User: The target is a glutaredoxin from Gammaproteobacteria: MRYKKKKFLKNQAMNKFIIYSKNRCSYCVAAKSLLENKNIEFEEKMIDESPNDFNEMKEKAPNMRTLPVILDGDELIGGYHELINYLDE
The starting nanobody, numbered sequentially like the target, is: QLQLVESGGGLVQPGGSLRLSCEASGSFTSDAWMAWYRQAPGKQRELVAWIPSVERIYYADSVKGRFTISRDNAKNTVYLQMNSLRPEDTAIYYCAAIDFGAEPFTEHWGKGTPVTVSS

Predicted starting complex, target first:
């Protein structure tokens, strides 16, 4: 039941996936492609072009210094490899 | 290693002016940007002004028209000219440099310079 609730919330939640990215970031591209292939909506925020997005990322993931930084709503997933595990069936 | 040293803080009356300086020593890539943040007692650190290696300068809405960020590349120094100061501007002001050309990206912060706006 918990697994079904989590999967249901991911598919039907009002909250959107957020990817914090920068330019020249191959794992950022891979993460976006993974979400696109699964038809998951997301918002991309470019932290090297927006100080507000950088500050937002630091608030939500203060210990991360690599990109991407990926959230499902307010839940920190982590980077690309954590996203793979998160989305696994 | 990039090192940042702020100076120019102090006590000033409302309506007065201060100029903060941040001297950077060391090197960073062309993808780095520098910024001024501030933190008032009991509040979270907030972005005040941002000067990237490229075009767009950012100011927080609360300081637009009163504060000016500038850069002197020959001195490797970033300035914050603060005019028309208000008591609400009282905070410790921090210089930061974020280098996105590195992997992992690097963050460098000064120790801060206190600014008090009071009559």
């Amino acid at each position: 039941m918990r697994y079904k609730k989590k999967k249901f919330l991911k598919n039907q939640a009002m909250n959107k996936f957020i990817i914090y990215s920068k330019n020249r970031c191959s794992y950022c591209v891979a993460a976006k492609s993974l979400l696109e292939n699964k038809n998951i909506e997301f918002e991309e925020k470019m932290i090297d072009e927006s100080p507000n997005d950088f500050n937002e990322m630091k608030e939500k993931a203060p210990n991360m210094r690599t990109l991407p930084v990926i959230l499902d709503g307010d839940e920190l997933i982590g980077g690309y490899h954590e996203l793979i595990n998160y989305l696994d069936e | 290693q990039l090192q940042l040293v702020e100076s120019g803080g102090g006590l000033v009356q409302p309506g007065g002016s201060l100029r903060l300086s941040c001297e950077a020593s060391g090197s960073f890539t062309s993808d780095a940007w520098m910024a001024w943040y501030r933190q008032a007692p009991g509040k979270q650190r907030e972005l005040v002004a941002w000067i990237p290696s490229v075009e767009r300068i950012y100011y927080a809405d609360s300081v637009k028209g009163r504060f000016t960020i500038s850069r002197d590349n020959a001195k490797n120094t970033v300035y914050l000219q603060m005019n028309s100061l208000r008591p609400e501007d009282t905070a410790i002001y921090y210089c930061a440099a974020i280098d996105f050309g590195a992997e992992p990206f690097t963050e460098h912060w000064g120790k801060g310079t206190p600014v008090t706006v009071s009559s």

Model: All structures and binding changes here are computed rather than measured, and reflect how a prediction model rates each variant's interface.

User: The first trial makes W50D, F100W and F105V in the binder. What happens?

Model: Trp50 rests on target residues Glu49 to Pro51, while Phe100 and Phe105 share the target's Phe54. Predicted affinity decreases sharply, and no reliable pose emerges. Lost aromatic packing is a likely cause, though no single swap can be blamed.

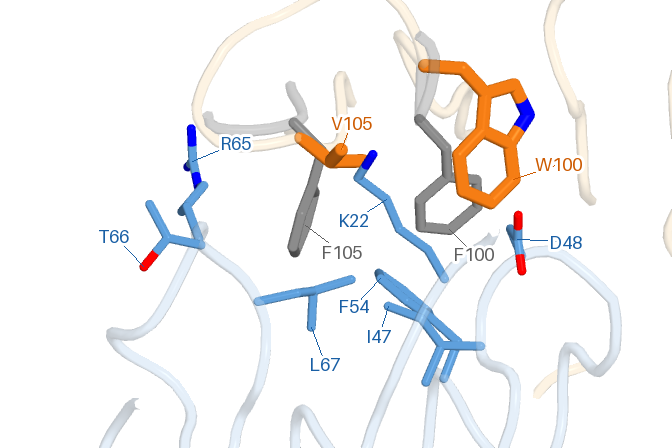
F100W and F105V are overlaid on the parent's pose near target Ile47, Phe54 and Arg65, with old side chains gray, new ones orange and target residues blue. In every panel, a dashed line is a polar contact in that particular model; only those that persist from model to model count as bonds in the text.

User: What about W50R, I98E and E107R?

Model: Trp50 covers the target's Pro51, Ile98 touches its Phe54, and Glu107 forms salt bridges with its Lys58 and Arg65. The variant ranks far lower and cannot be placed confidently. Charging nonpolar contacts and reversing a paired charge could both contribute.

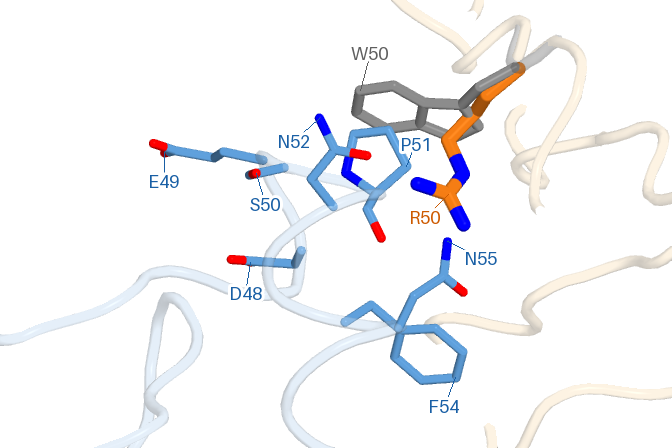
W50R is overlaid on the parent's pose beside target Glu49, Ser50 and Pro51.

User: And F100T with F105S?

Model: Phe100 lies against the target's Lys22, Ile47, Asp48 and Phe54, and Phe105 against its Phe54, Met57 and Arg65. There is a large decrease in predicted affinity. The binding mode becomes uncertain, probably because small polar side chains cannot cover the surface those rings do.

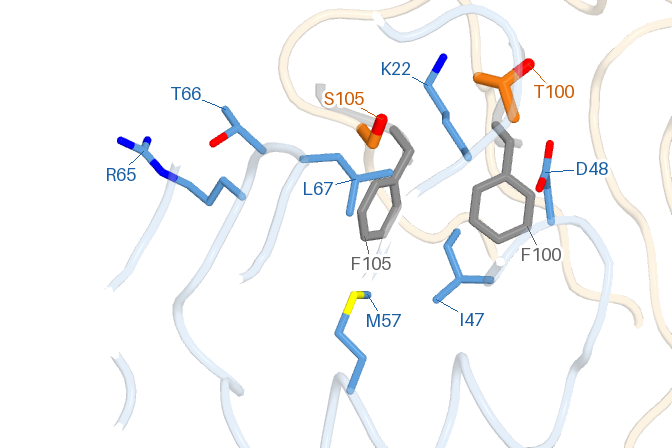
F100T and F105S appear with target Lys22, Ile47, Met57 and Arg65.

User: How do Y58F, F100E and F105W fare?

Model: Besides the same phenylalanines, this changes Tyr58, which touches target Pro51 and hydrogen-bonds to target Asn52. The design ranks far below the parent. With no trustworthy pose, I can't separate the missing hydroxyl, the added charge and the bulkier ring.

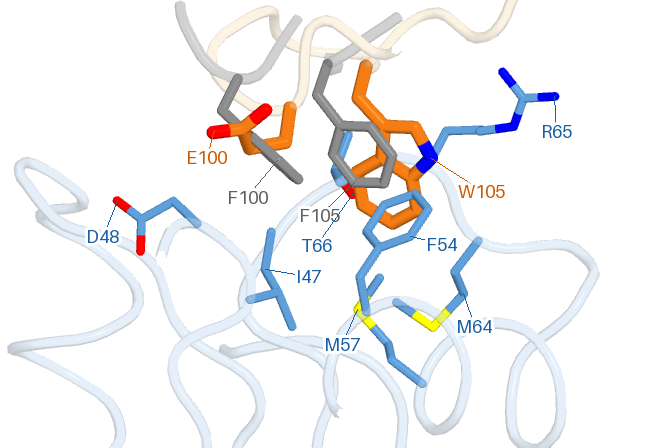
F100E and F105W are shown among target Asp48, Phe54 and Met57.

User: What do D31I and Y58W do?

Model: Asp31 forms a salt bridge with target Arg24, and Tyr58 meets target Pro51 and Asn52. Predicted affinity is about the same, so the parent stays. Ile31 finds no lasting contact, and Trp58 keeps the packing without the hydrogen bond, suggesting neither polar interaction is essential.

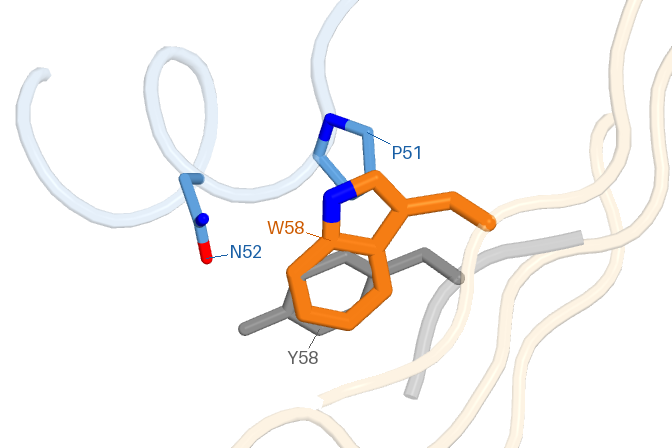
Y58W is shown beside target Pro51 and Asn52.

User: And I98V alone?

Model: Ile98, in CDR3, leans on target Phe54. The ranking hardly moves, and the swap isn't kept. Valine still reaches that ring, so isoleucine's extra carbon seems dispensable here.

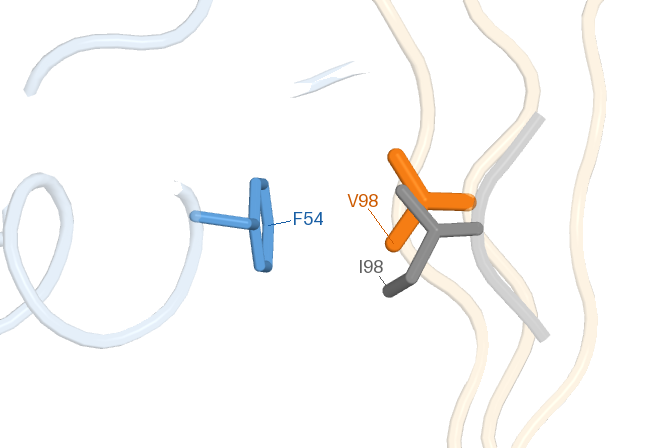
I98V appears next to target Phe54.

User: Suppose D31I and Y58W come with F105P?

Model: Along with its ring contacts, Phe105 makes a backbone hydrogen bond to the backbone of target Arg65. Predicted affinity decreases steeply, leaving no dependable pose. The other swaps are neutral as a pair, which implicates proline, a residue with neither an aromatic ring nor a backbone NH.

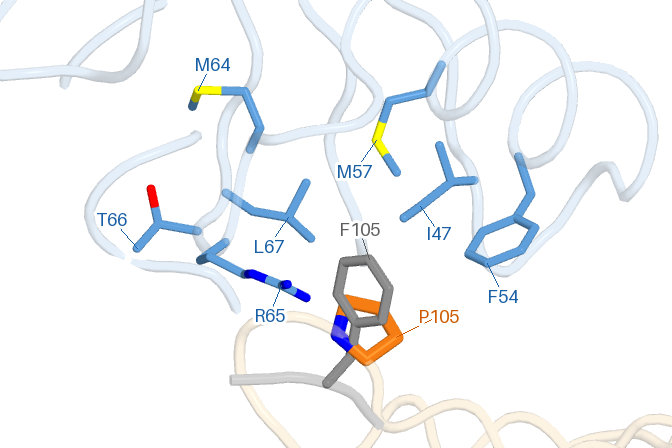
F105P is drawn with target Phe54, Met57 and Arg65.

User: What comes of P52L and P104Y?

Model: Pro52 in CDR2 has no stable target contact, and Pro104 in CDR3 rests on target Arg65. This variant ranks far higher and becomes the parent. Leu52 has no stable contact either, and Tyr104 only grazes target Arg65 and Thr66. Elsewhere some packing shifts, and new hydrogen bonds join binder Trp33 to the backbone of target Asp48, and the backbone of binder Gly101 to target Lys22. Removing the prolines may let the loops settle better, but neither swap can be credited alone.

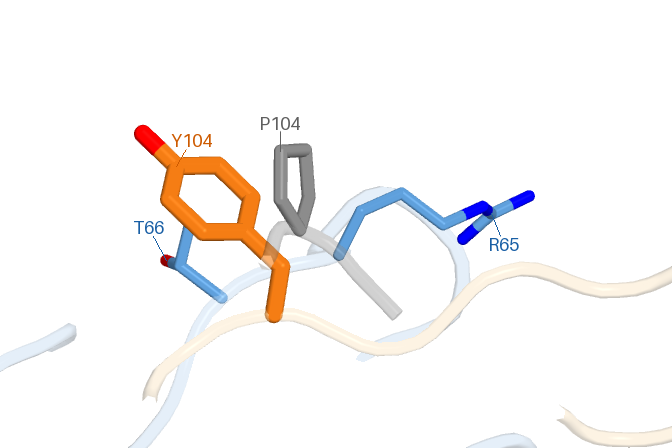
P104Y is shown near target Arg65 and Thr66.

User: On that parent, what about T29S, D31N and A102S?

Model: Thr29 has no steady partner, Asp31 pairs with target Arg24, and Ala102's backbone bonds to target Lys22. Predicted affinity holds level, and the parent stands. The salt bridge goes, the Lys22 bond remains, and binder Arg56 gains a bond to the backbone of target Glu49. These changes may be minor or may cancel.

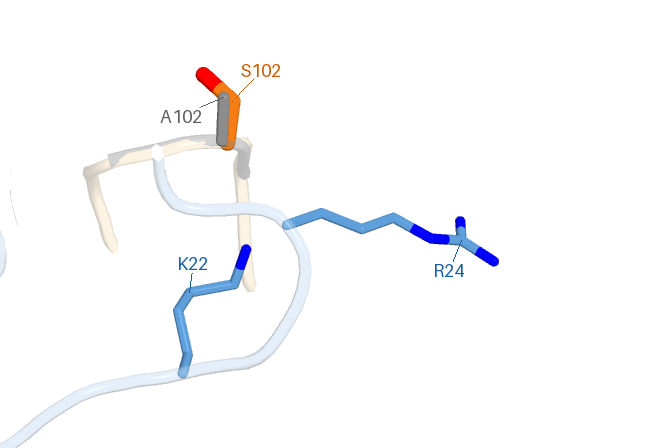
A102S appears with target Lys22 and Arg24.

User: How does I98V do in this background?

Model: Ile98 still sits against target Phe54. This time predicted affinity increases, and the swap carries forward. Val98 keeps the contact, while binder Trp33 gains packing on Phe54 and moves its hydrogen bond from the backbone of target Asp48 to that of Ile47. Binder Tyr37 also settles against target Asn55. The shorter side chain may give its neighbors room, a benefit that apparently depends on the surrounding loops.

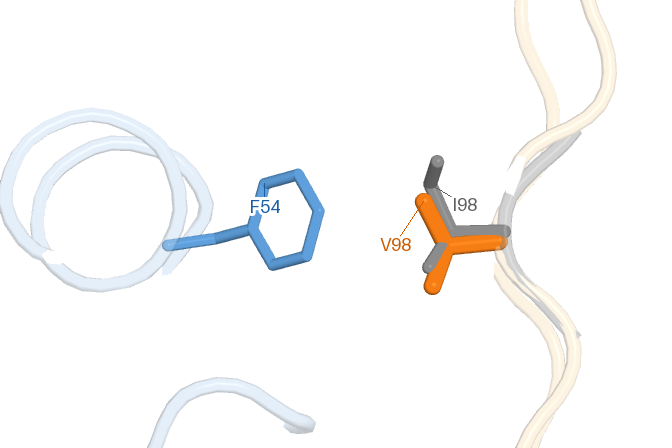
I98V is drawn against target Phe54.

User: What happens with W50I and Y104D?

Model: Trp50 covers target Glu49 and Pro51, and Tyr104 now lies on target Thr66. The pair ranks lower. Ile50 retains only Pro51, while Asp104 still touches Thr66. The binder also loses its Asp31 salt bridge and the hydrogen bonds from Trp33 and Tyr37, so shrinking one or both aromatics may unsettle the wider interface.

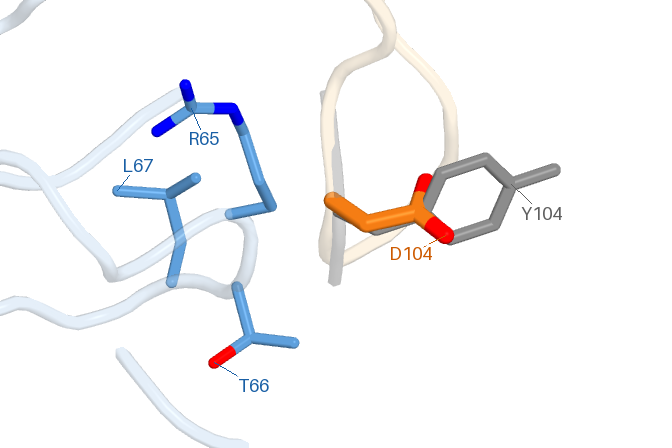
Y104D is shown with target Arg65, Thr66 and Leu67.

User: And F105I by itself?

Model: Phe105 nestles among the target's Phe54, Met57, Lys58, Met64, Arg65 and Leu67. Predicted affinity decreases greatly. Isoleucine keeps the backbone bond and reaches target Ile47, but gives up packing on Lys58, Met64 and Arg65. Binder Glu103 also loses its bond to the backbone of target Ser26. Hydrophobicity alone seems insufficient for a pocket that suits a broad, flat ring.

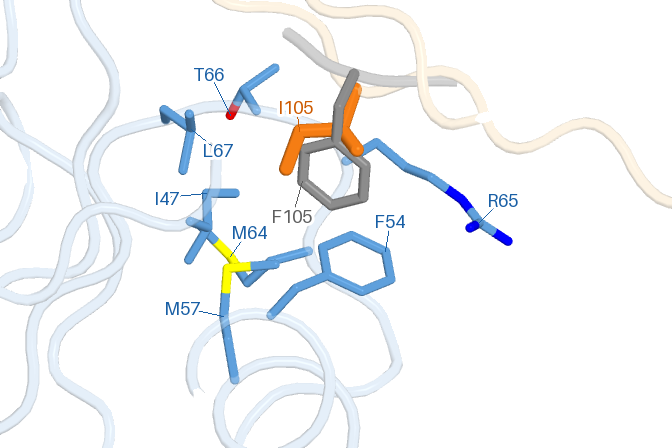
F105I appears among target Phe54, Met57, Met64 and Leu67.

User: What does E107S do?

Model: Glu107 lies along target Phe54 and Lys58, forming a salt bridge with the lysine. The variant ranks much lower. Serine merely brushes Phe54, and binder Glu103 again loses its bond to target Ser26. This position probably needs glutamate's reach, its charge, or both.

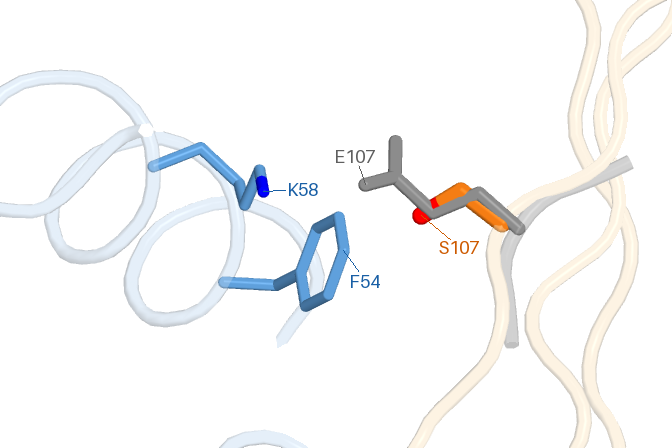
E107S is shown beside target Phe54 and Lys58.

User: How about D31N, V54S and Y58W?

Model: Asp31 pairs with target Arg24, binder Val54 has no regular contact, and Tyr58 meets target Pro51 and Asn52. Predicted affinity increases, making this the parent. Asn31 just skims target Lys22, Ser54 stays unengaged, and Trp58 lies on Asn52. That asparagine also gains packing from binder Leu47 and a hydrogen bond from binder Trp50. A closer fit around it may explain the gain, though no swap is isolated.

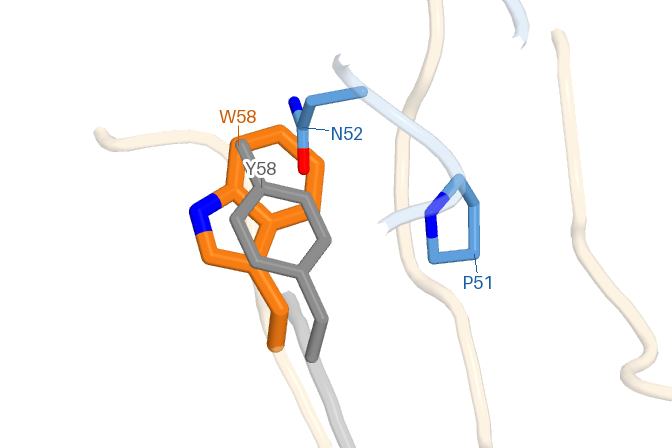
Y58W appears with target Pro51 and Asn52.

User: What follows from F105R?

Model: Phe105 occupies the pocket lined by target Phe54, Met57, Met64 and Leu67. The design ranks far lower, with no convincing bound arrangement. Burying a charge in that largely nonpolar space is probably costly.

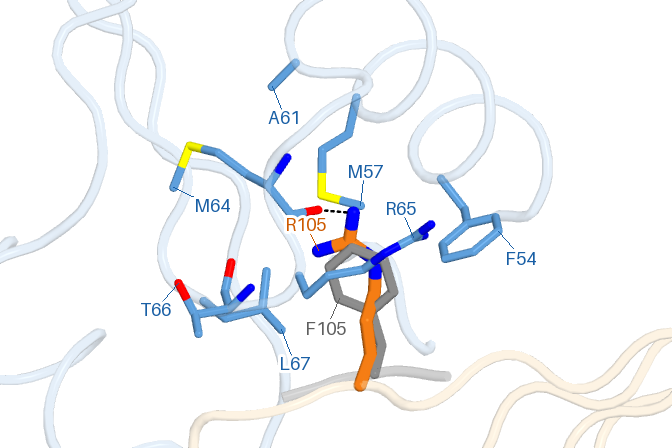
F105R is drawn among target Phe54, Met57, Met64 and Leu67.

User: And A102S alone?

Model: Ala102 hydrogen-bonds to target Lys22 through its backbone. Predicted affinity is essentially unchanged, so the parent remains. Serine preserves the bond, as expected when the side chain isn't involved, although binder Glu103 slips off target Cys25.

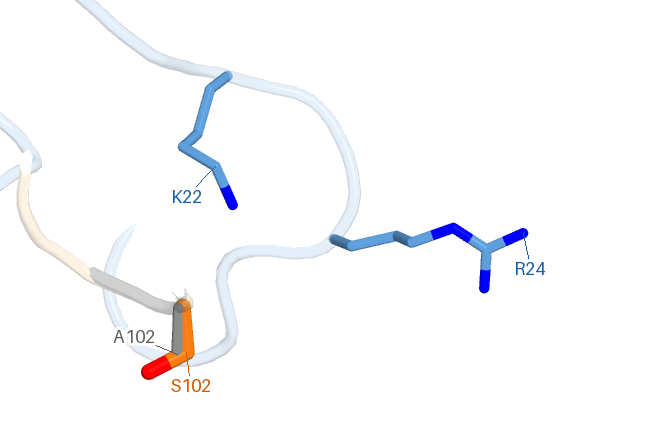
A102S is shown near target Lys22 and Arg24.

User: Which design is best overall?

Model: The one carrying D31N, P52L, V54S, Y58W, I98V and P104Y ranks far higher than the start and has a confidently predicted interface.
Its sequence is: QLQLVESGGGLVQPGGSLRLSCEASGSFTSNAWMAWYRQAPGKQRELVAWILSSERIWYADSVKGRFTISRDNAKNTVYLQMNSLRPEDTAIYYCAAVDFGAEYFTEHWGKGTPVTVSS

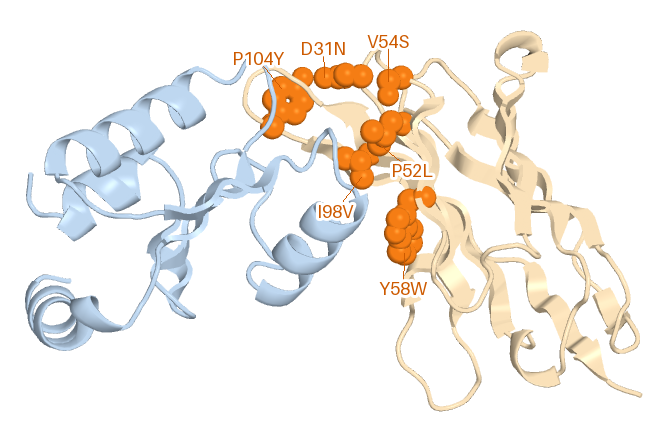
The final complex shows the target in pale blue and the binder in pale orange, with side chains that differ from the start as orange spheres.

User: So what does this target want from a binder?

Model: The predictions most clearly favor two CDR3 residues. Phe105 fills the pocket around the target's Phe54, Met57, Met64 and Leu67 and bonds to the backbone of its Arg65. Glu107 offers a long, acidic partner for target Lys58. Nearby, a compact Val98 suits target Phe54 once the binder's prolines at 52 and 104 give way to leucine and tyrosine. Backbone hydrogen bonds from binder residues 101 to 103 reach target Lys22 and Leu67.

They also favor aromatic cover, with binder Trp33, Trp50 and Trp58 around target Pro51 and Asn52, and binder Phe100 against target Lys22, Ile47 and Asp48. That evidence is less direct, coming from contacts and combined swaps.

The binder's salt bridge from position 31 looks optional, and its position 102 accepts alanine or serine. The predictions argue against replacing Phe105, even with isoleucine, shortening Glu107 to serine, or exchanging several packing residues for small or charged ones. A neutral swap can merit another trial after the loops around it change.